Fitting a nanobody to a helical face of ZapA

This site on the cell division protein ZapA from Pectinatus mixes leucines, valine, isoleucine and tyrosines with charged side chains, most of them acidic. A binder has to cover the oily surfaces without stripping water from a charge and leaving it unpaired. The nanobody variants below were assessed by computation, so their structures and binding effects, however reasonable, were predicted rather than measured.

The target sequence was: MENKLTIDIYGEQYPIKGDVDIEYMKELADVVDTKMRELVKKNQYLPIQRIGVLTALHLADDYFRLKKDYDDLIKLLDK

The starting nanobody was: EVQLVESGGGLVQPGRSLTLSCAASGFPVFLSIMTWYRQAPGKQRELVAFITGNEPKYADSVKGRFTISRDNAKNSIYLQMNSLRPEDTALYYCAAIVPPPLARGENYNYWGQGTQVTVSS

Numbering ran sequentially along each chain, with no antibody scheme. Every edit was made in the nanobody, on the best design so far, called the template.

The first mutant was F30S+E55R+K57N. Binder F30 had grazed target Y24 and E27, E55 had brushed target Y70, and K57 had rested against target I74 and L77. Predicted binding was essentially unchanged, and the template stayed. S30 had no steady partner, R55 only skimmed target Y70, and N57 touched its surroundings lightly, suggesting that the lysine's packing was dispensable in this combination.

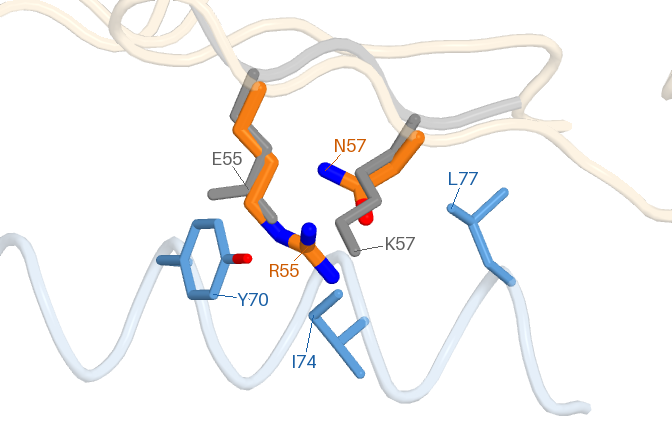
K57N and E55R near target Y70, I74 and L77, with old side chains in gray, new ones in orange and target residues in blue. Throughout, dashed lines are the polar contacts of just the one model drawn; a bond that most other predictions lack is treated as absent in the text.

F30S+I97R+P101G paired the same serine with edits in the CDR3 loop, where I97 had lain against target D69 and L73, and P101 against target V31, L59 and D62. The mutant came out level in the prediction and was not kept. S30 hydrogen-bonded to target E27 and R97 formed a salt bridge with target D69, but R97 missed target L73 and G101 made only glancing contacts. The polar gains may have offset the lost packing.

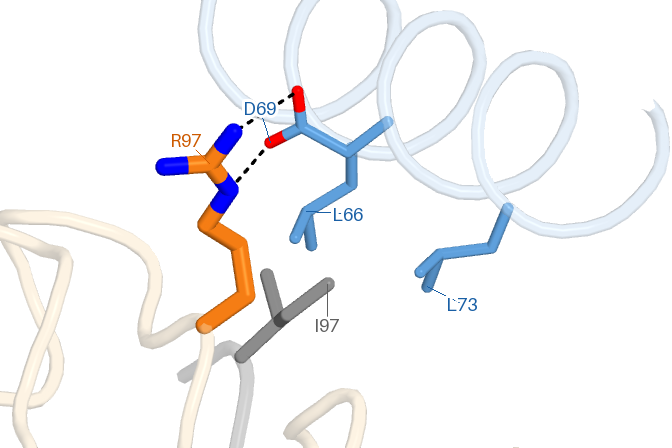
I97R beside target L66, D69 and L73.

I33F enlarged a CDR1 residue that had sat against target L66 and Y70. The modelled interaction was about as strong as before, so isoleucine remained. The ring additionally reached target D69 and L73, and binder T35 met target L73. There seemed to be room for a larger hydrophobic group, but no reward for it.

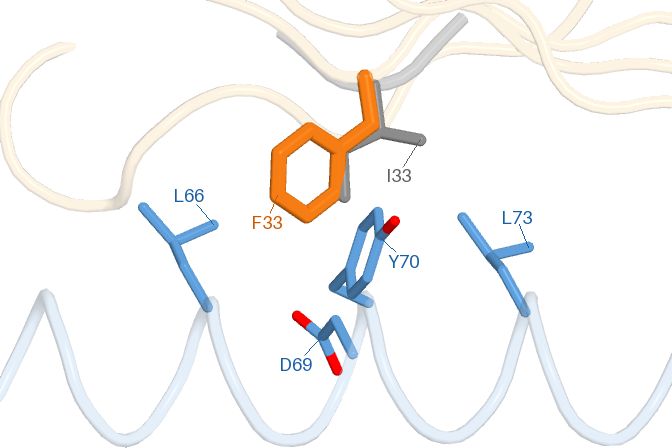
I33F among target L66, D69, Y70 and L73.

Y58L replaced a CDR2 tyrosine that had scarcely reached target L77. Predicted binding held steady, and the edit was dropped. Leucine made the same faint contact, probably too peripheral to matter.

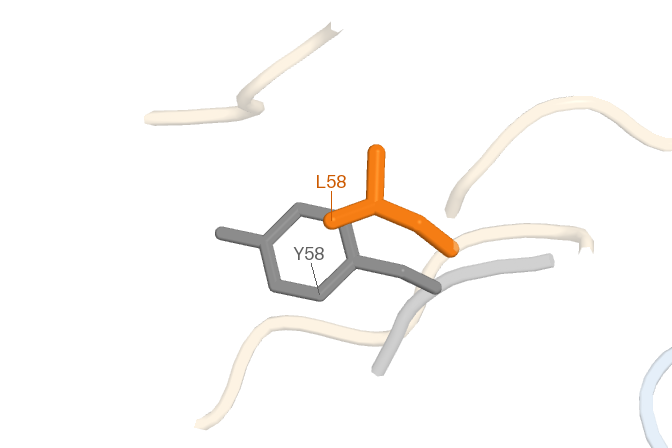
Y58L, with no target residue close enough to be drawn.

F30R put a positive charge in CDR1, where phenylalanine had lightly touched target Y24 and E27. This mutant came out ahead in the prediction and became the template. R30 lay against target Y24 and formed a salt bridge with target D21. Arginine likely suited this acidic patch because its long side chain could rest on a ring while carrying a charge to a carboxylate.

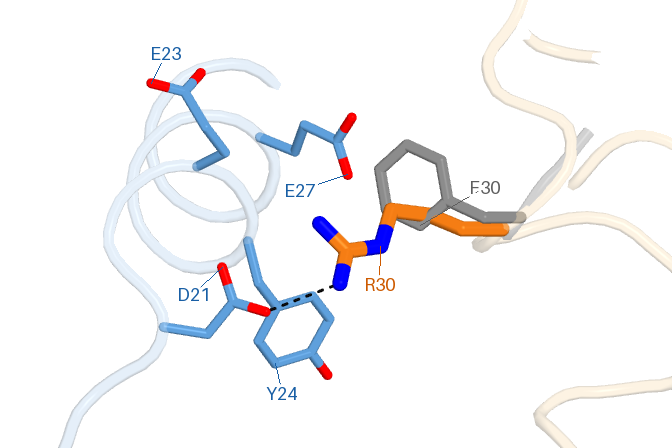
F30R with target D21, E23, Y24 and E27.

In I33V+I97F+Y108F, binder I33 had contacted target Y70, I97 had contacted target D69, and Y108 had lacked a steady partner. Predicted binding was greatly reduced, and the mutant was discarded. It could not be placed reliably on the target, so contacts offered no explanation. Shrinking one isoleucine while enlarging the other may have spoiled the fit, but no single edit could be blamed.

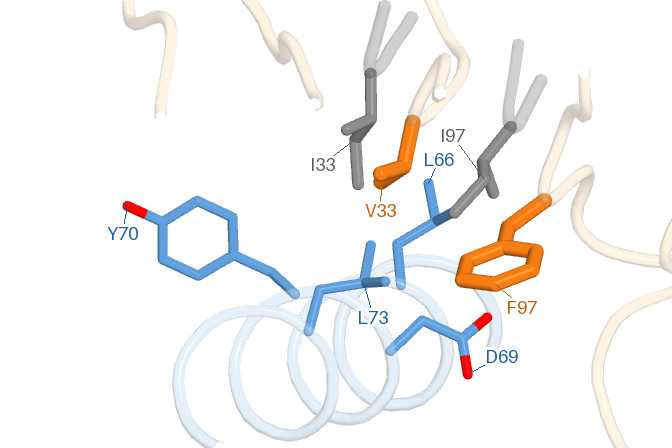
I97F and I33V with target L66, D69, Y70 and L73.

P28S exchanged a CDR1 proline that had leaned on target E27. The prediction put it neither ahead nor behind, and proline stayed. Serine only grazed that glutamate. Elsewhere, binder N107 gained a hydrogen bond to target D69 while binder P100 lost its packing against target D62, among other trades that may have cancelled out.

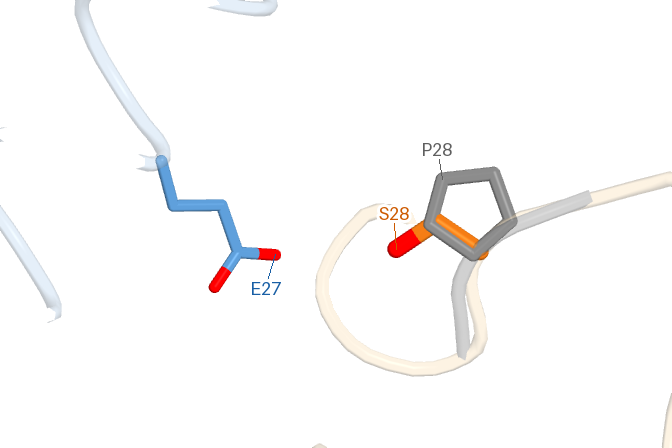
P28S near target E27, with the old binder laid onto the new pose.

P100T introduced a hydroxyl where a CDR3 proline had rested on target D62. The edit was predicted to stabilize the complex and joined F30R in the template. T100 hydrogen-bonded to target R65 through both backbone and side chain. The nanobody also shifted, so that its R30 left target D21 and Y24 for a salt bridge with target D30 and packing against target V31. The gain could have come from the new bonds, the new seating or both.

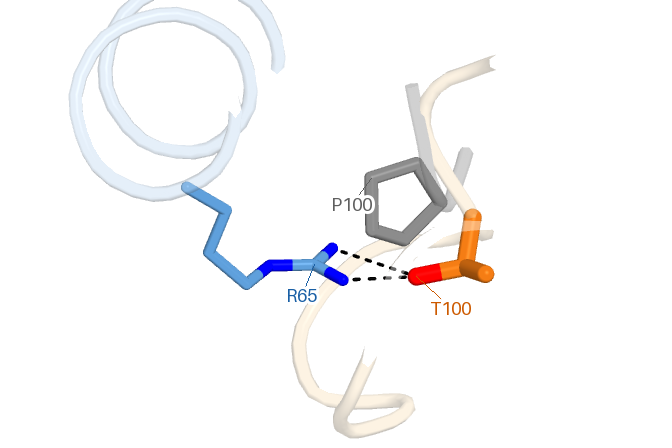
P100T beside target R65, with the old binder superimposed on the new pose.

Y108R changed a CDR3 tyrosine that had made no lasting contact. Predicted binding was about the same, and the template was retained. R108 formed a salt bridge with target D69, while the pose shifted and binder R30 returned to target D21 and Y24. Pairing charges costs some of their hydration, which, along with the rearrangement, may have absorbed any benefit on this template.

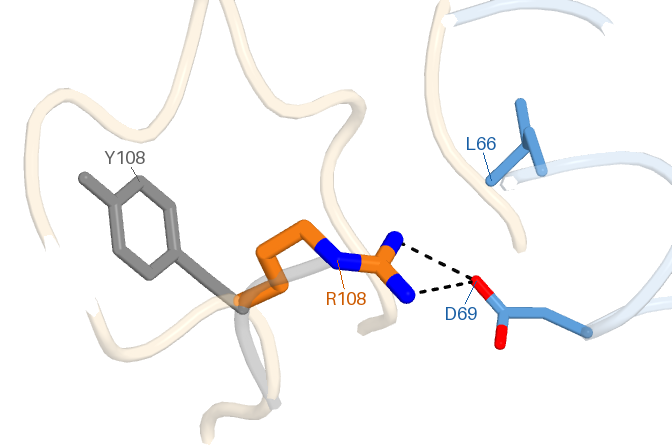
Y108R near target L66 and D69, with the old binder laid onto the new pose.

I33R+I97T+P99A altered three nonpolar residues. I33 had covered target L66, D69, Y70 and L73, I97 had met target D69 and L73, and P99 had met target D62 and L66. The mutant came out far behind in the prediction and was set aside. No trustworthy binding geometry emerged. A charge beside the target's leucines, combined with less hydrophobic surface nearby, was a plausible but unconfirmed cause.

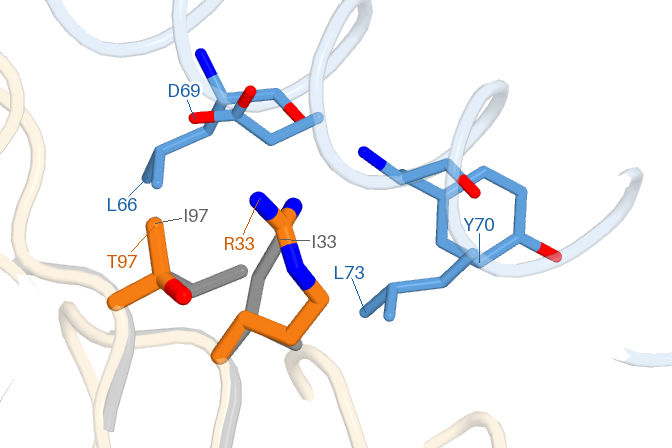
I33R and I97T with target L66, D69, Y70 and L73, the mutant laid onto the earlier design's pose.

P101A removed the ring from a residue whose backbone had hydrogen-bonded to target R65. The modelled interaction got neither stronger nor weaker, so the template kept its proline. The backbone of A101 bonded to target D62 instead, and in a shifted pose binder R30 paired with target D21 and E27. One arrangement had apparently replaced another of similar worth.

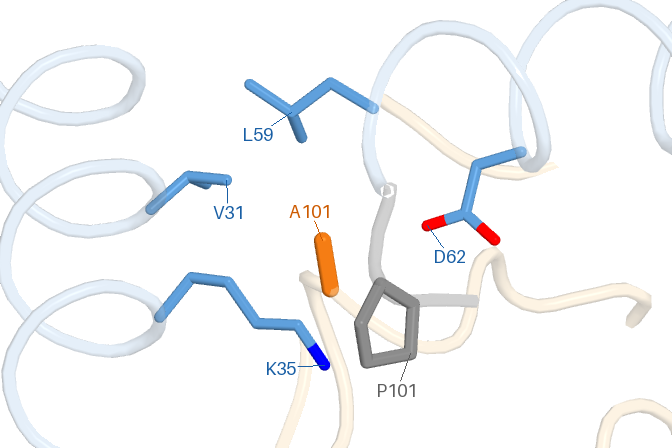
P101A with target V31, K35, L59 and D62, the old binder overlaid on the new pose.

In I33L+T35W+K57Y, binder I33 had spanned target L66, D69, Y70 and L73, T35 had just reached target L73, and K57 had lain on target I74. Together the edits were predicted to destabilize the complex severely, and none was kept. The mutant's placement was too uncertain to read contacts from. Tryptophan may have crowded the target helix, though the other edits could also have contributed.

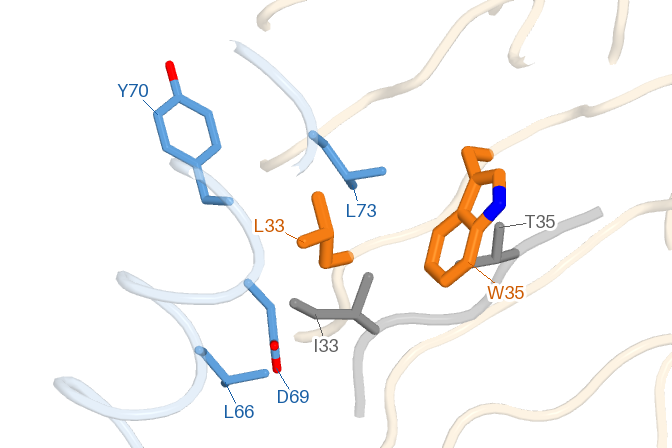
I33L and T35W with target L66, D69, Y70 and L73.

I97L+T100A+R104S was confined to CDR3. I97 had touched target D69 and L73, T100 had hydrogen-bonded to target R65, and R104 had held no steady contact. Predicted binding was reduced, leaving the template in place. L97 kept the same partners and S104 found none, while A100 rested on target D62 without the bonds to target R65. Losing those bonds without regaining proline's rigidity may have been costly, although the altered branching at binder position 97 could not be excluded.

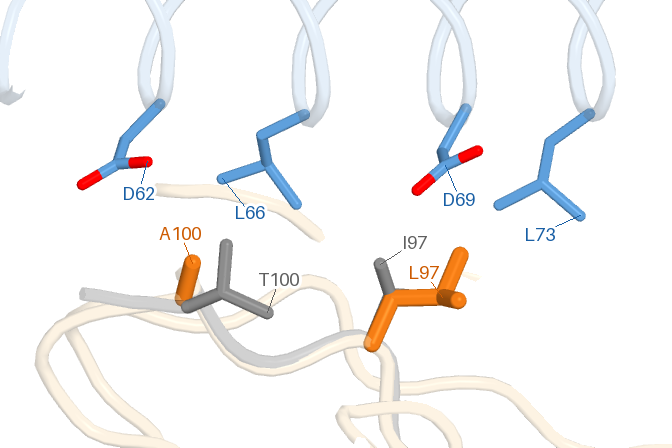
I97L and T100A near target D62, L66, D69 and L73, with the old binder laid onto the new pose.

K57F substituted an aromatic ring for the CDR2 lysine lying against target I74. The modelled interaction got weaker, and lysine stayed. F57 packed against both target Y70 and I74, so the contacts did not explain the loss. Touching more of the target was no guarantee of a better prediction.

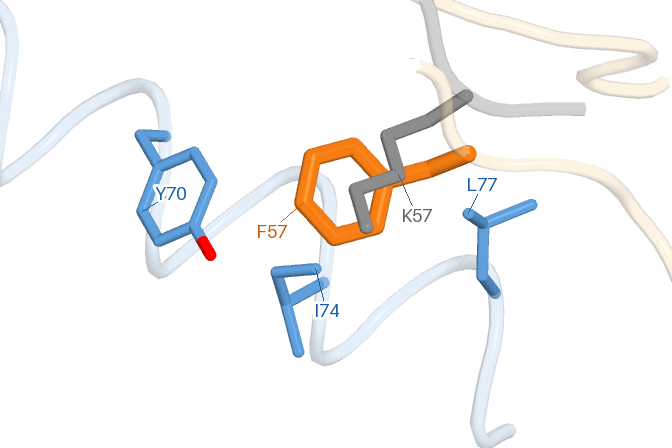
K57F beside target Y70, I74 and L77.

R30K swapped one positive side chain for another, where binder R30 had paired with target D30 and leaned on target V31. Predicted binding was effectively unchanged, and arginine was retained. Lysine preserved the salt bridge but lost the valine contact, while framework residue L47 gained packing against target L73. This suggested that charge mattered more here than arginine's particular shape.

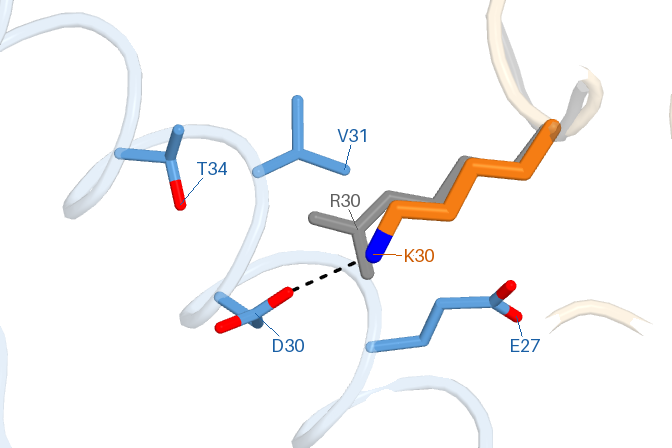
R30K with target E27, D30, V31 and T34.

P99N placed an amide where proline had contacted target D62 and L66. It drew level with the template in the prediction and was not adopted. Asparagine kept both partners, which probably explained the tolerance. Around target E27, binder R30 gained a salt bridge as binder R70 and N72 lost their polar contacts.

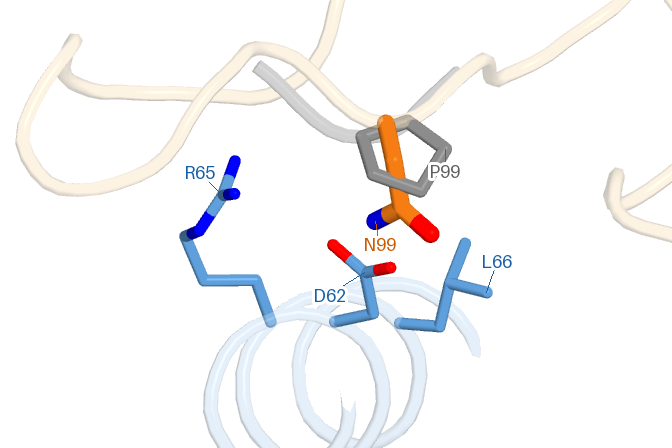
P99N among target D62, R65 and L66.

T100P+P101A+Y108R restored one proline and combined it with two edits already tried singly. Binder T100 and P101 had both hydrogen-bonded to target R65, and Y108 had lacked a stable contact. Predicted binding improved, and this mutant became the template. P100 packed against target D62 and R65, the backbone of A101 bonded to target D62, and R108 formed a salt bridge with target D69. Binder R30 lay on target Y24 and paired with target D21 and E27. Since neither P101A nor Y108R had helped alone, and threonine had earlier beaten proline, the benefit seemed to depend on the combination, perhaps through the shape of the loop.

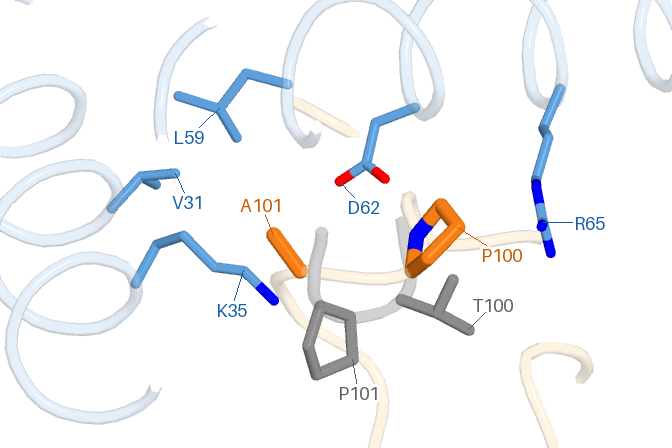
T100P and P101A with target V31, K35, L59, D62 and R65, the old binder laid onto the new pose.

That mutant was the best design overall and differed from the start by F30R+P101A+Y108R. It came out far ahead of the start in the prediction, with an interface modelled at moderate confidence.

Its sequence was: EVQLVESGGGLVQPGRSLTLSCAASGFPVRLSIMTWYRQAPGKQRELVAFITGNEPKYADSVKGRFTISRDNAKNSIYLQMNSLRPEDTALYYCAAIVPPALARGENRNYWGQGTQVTVSS

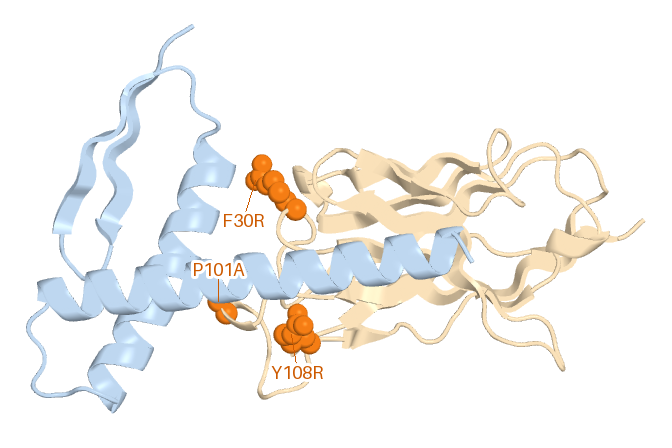
The whole final complex, with the target in pale blue, the binder in pale orange and side chains that differ from the start as orange spheres.

The predictions favored a hydrophobic center with positive charges at its edges. Binder I33, L47, F50, T52 and I97 covered the target helix from L66 to L77, although positions 47, 50 and 52 were never varied. The clearest single preference was a long, positive side chain at binder position 30, facing the acidic patch around target D21 and E27. In CDR3, the favored set was P100 and A101 against target D62 together with R108 against target D69, while threonine at position 100 helped in the original loop.

The predictions argued against phenylalanine in place of binder K57, and most strongly against changing I33 together with I97 or T35, at least in the combinations tried. Phenylalanine alone at position 33 was tolerated, as was arginine at 97 in a mutant that kept I33. Overall, they favored preserving the central packing, pairing the surrounding carboxylates, and judging neighboring loop residues as a set.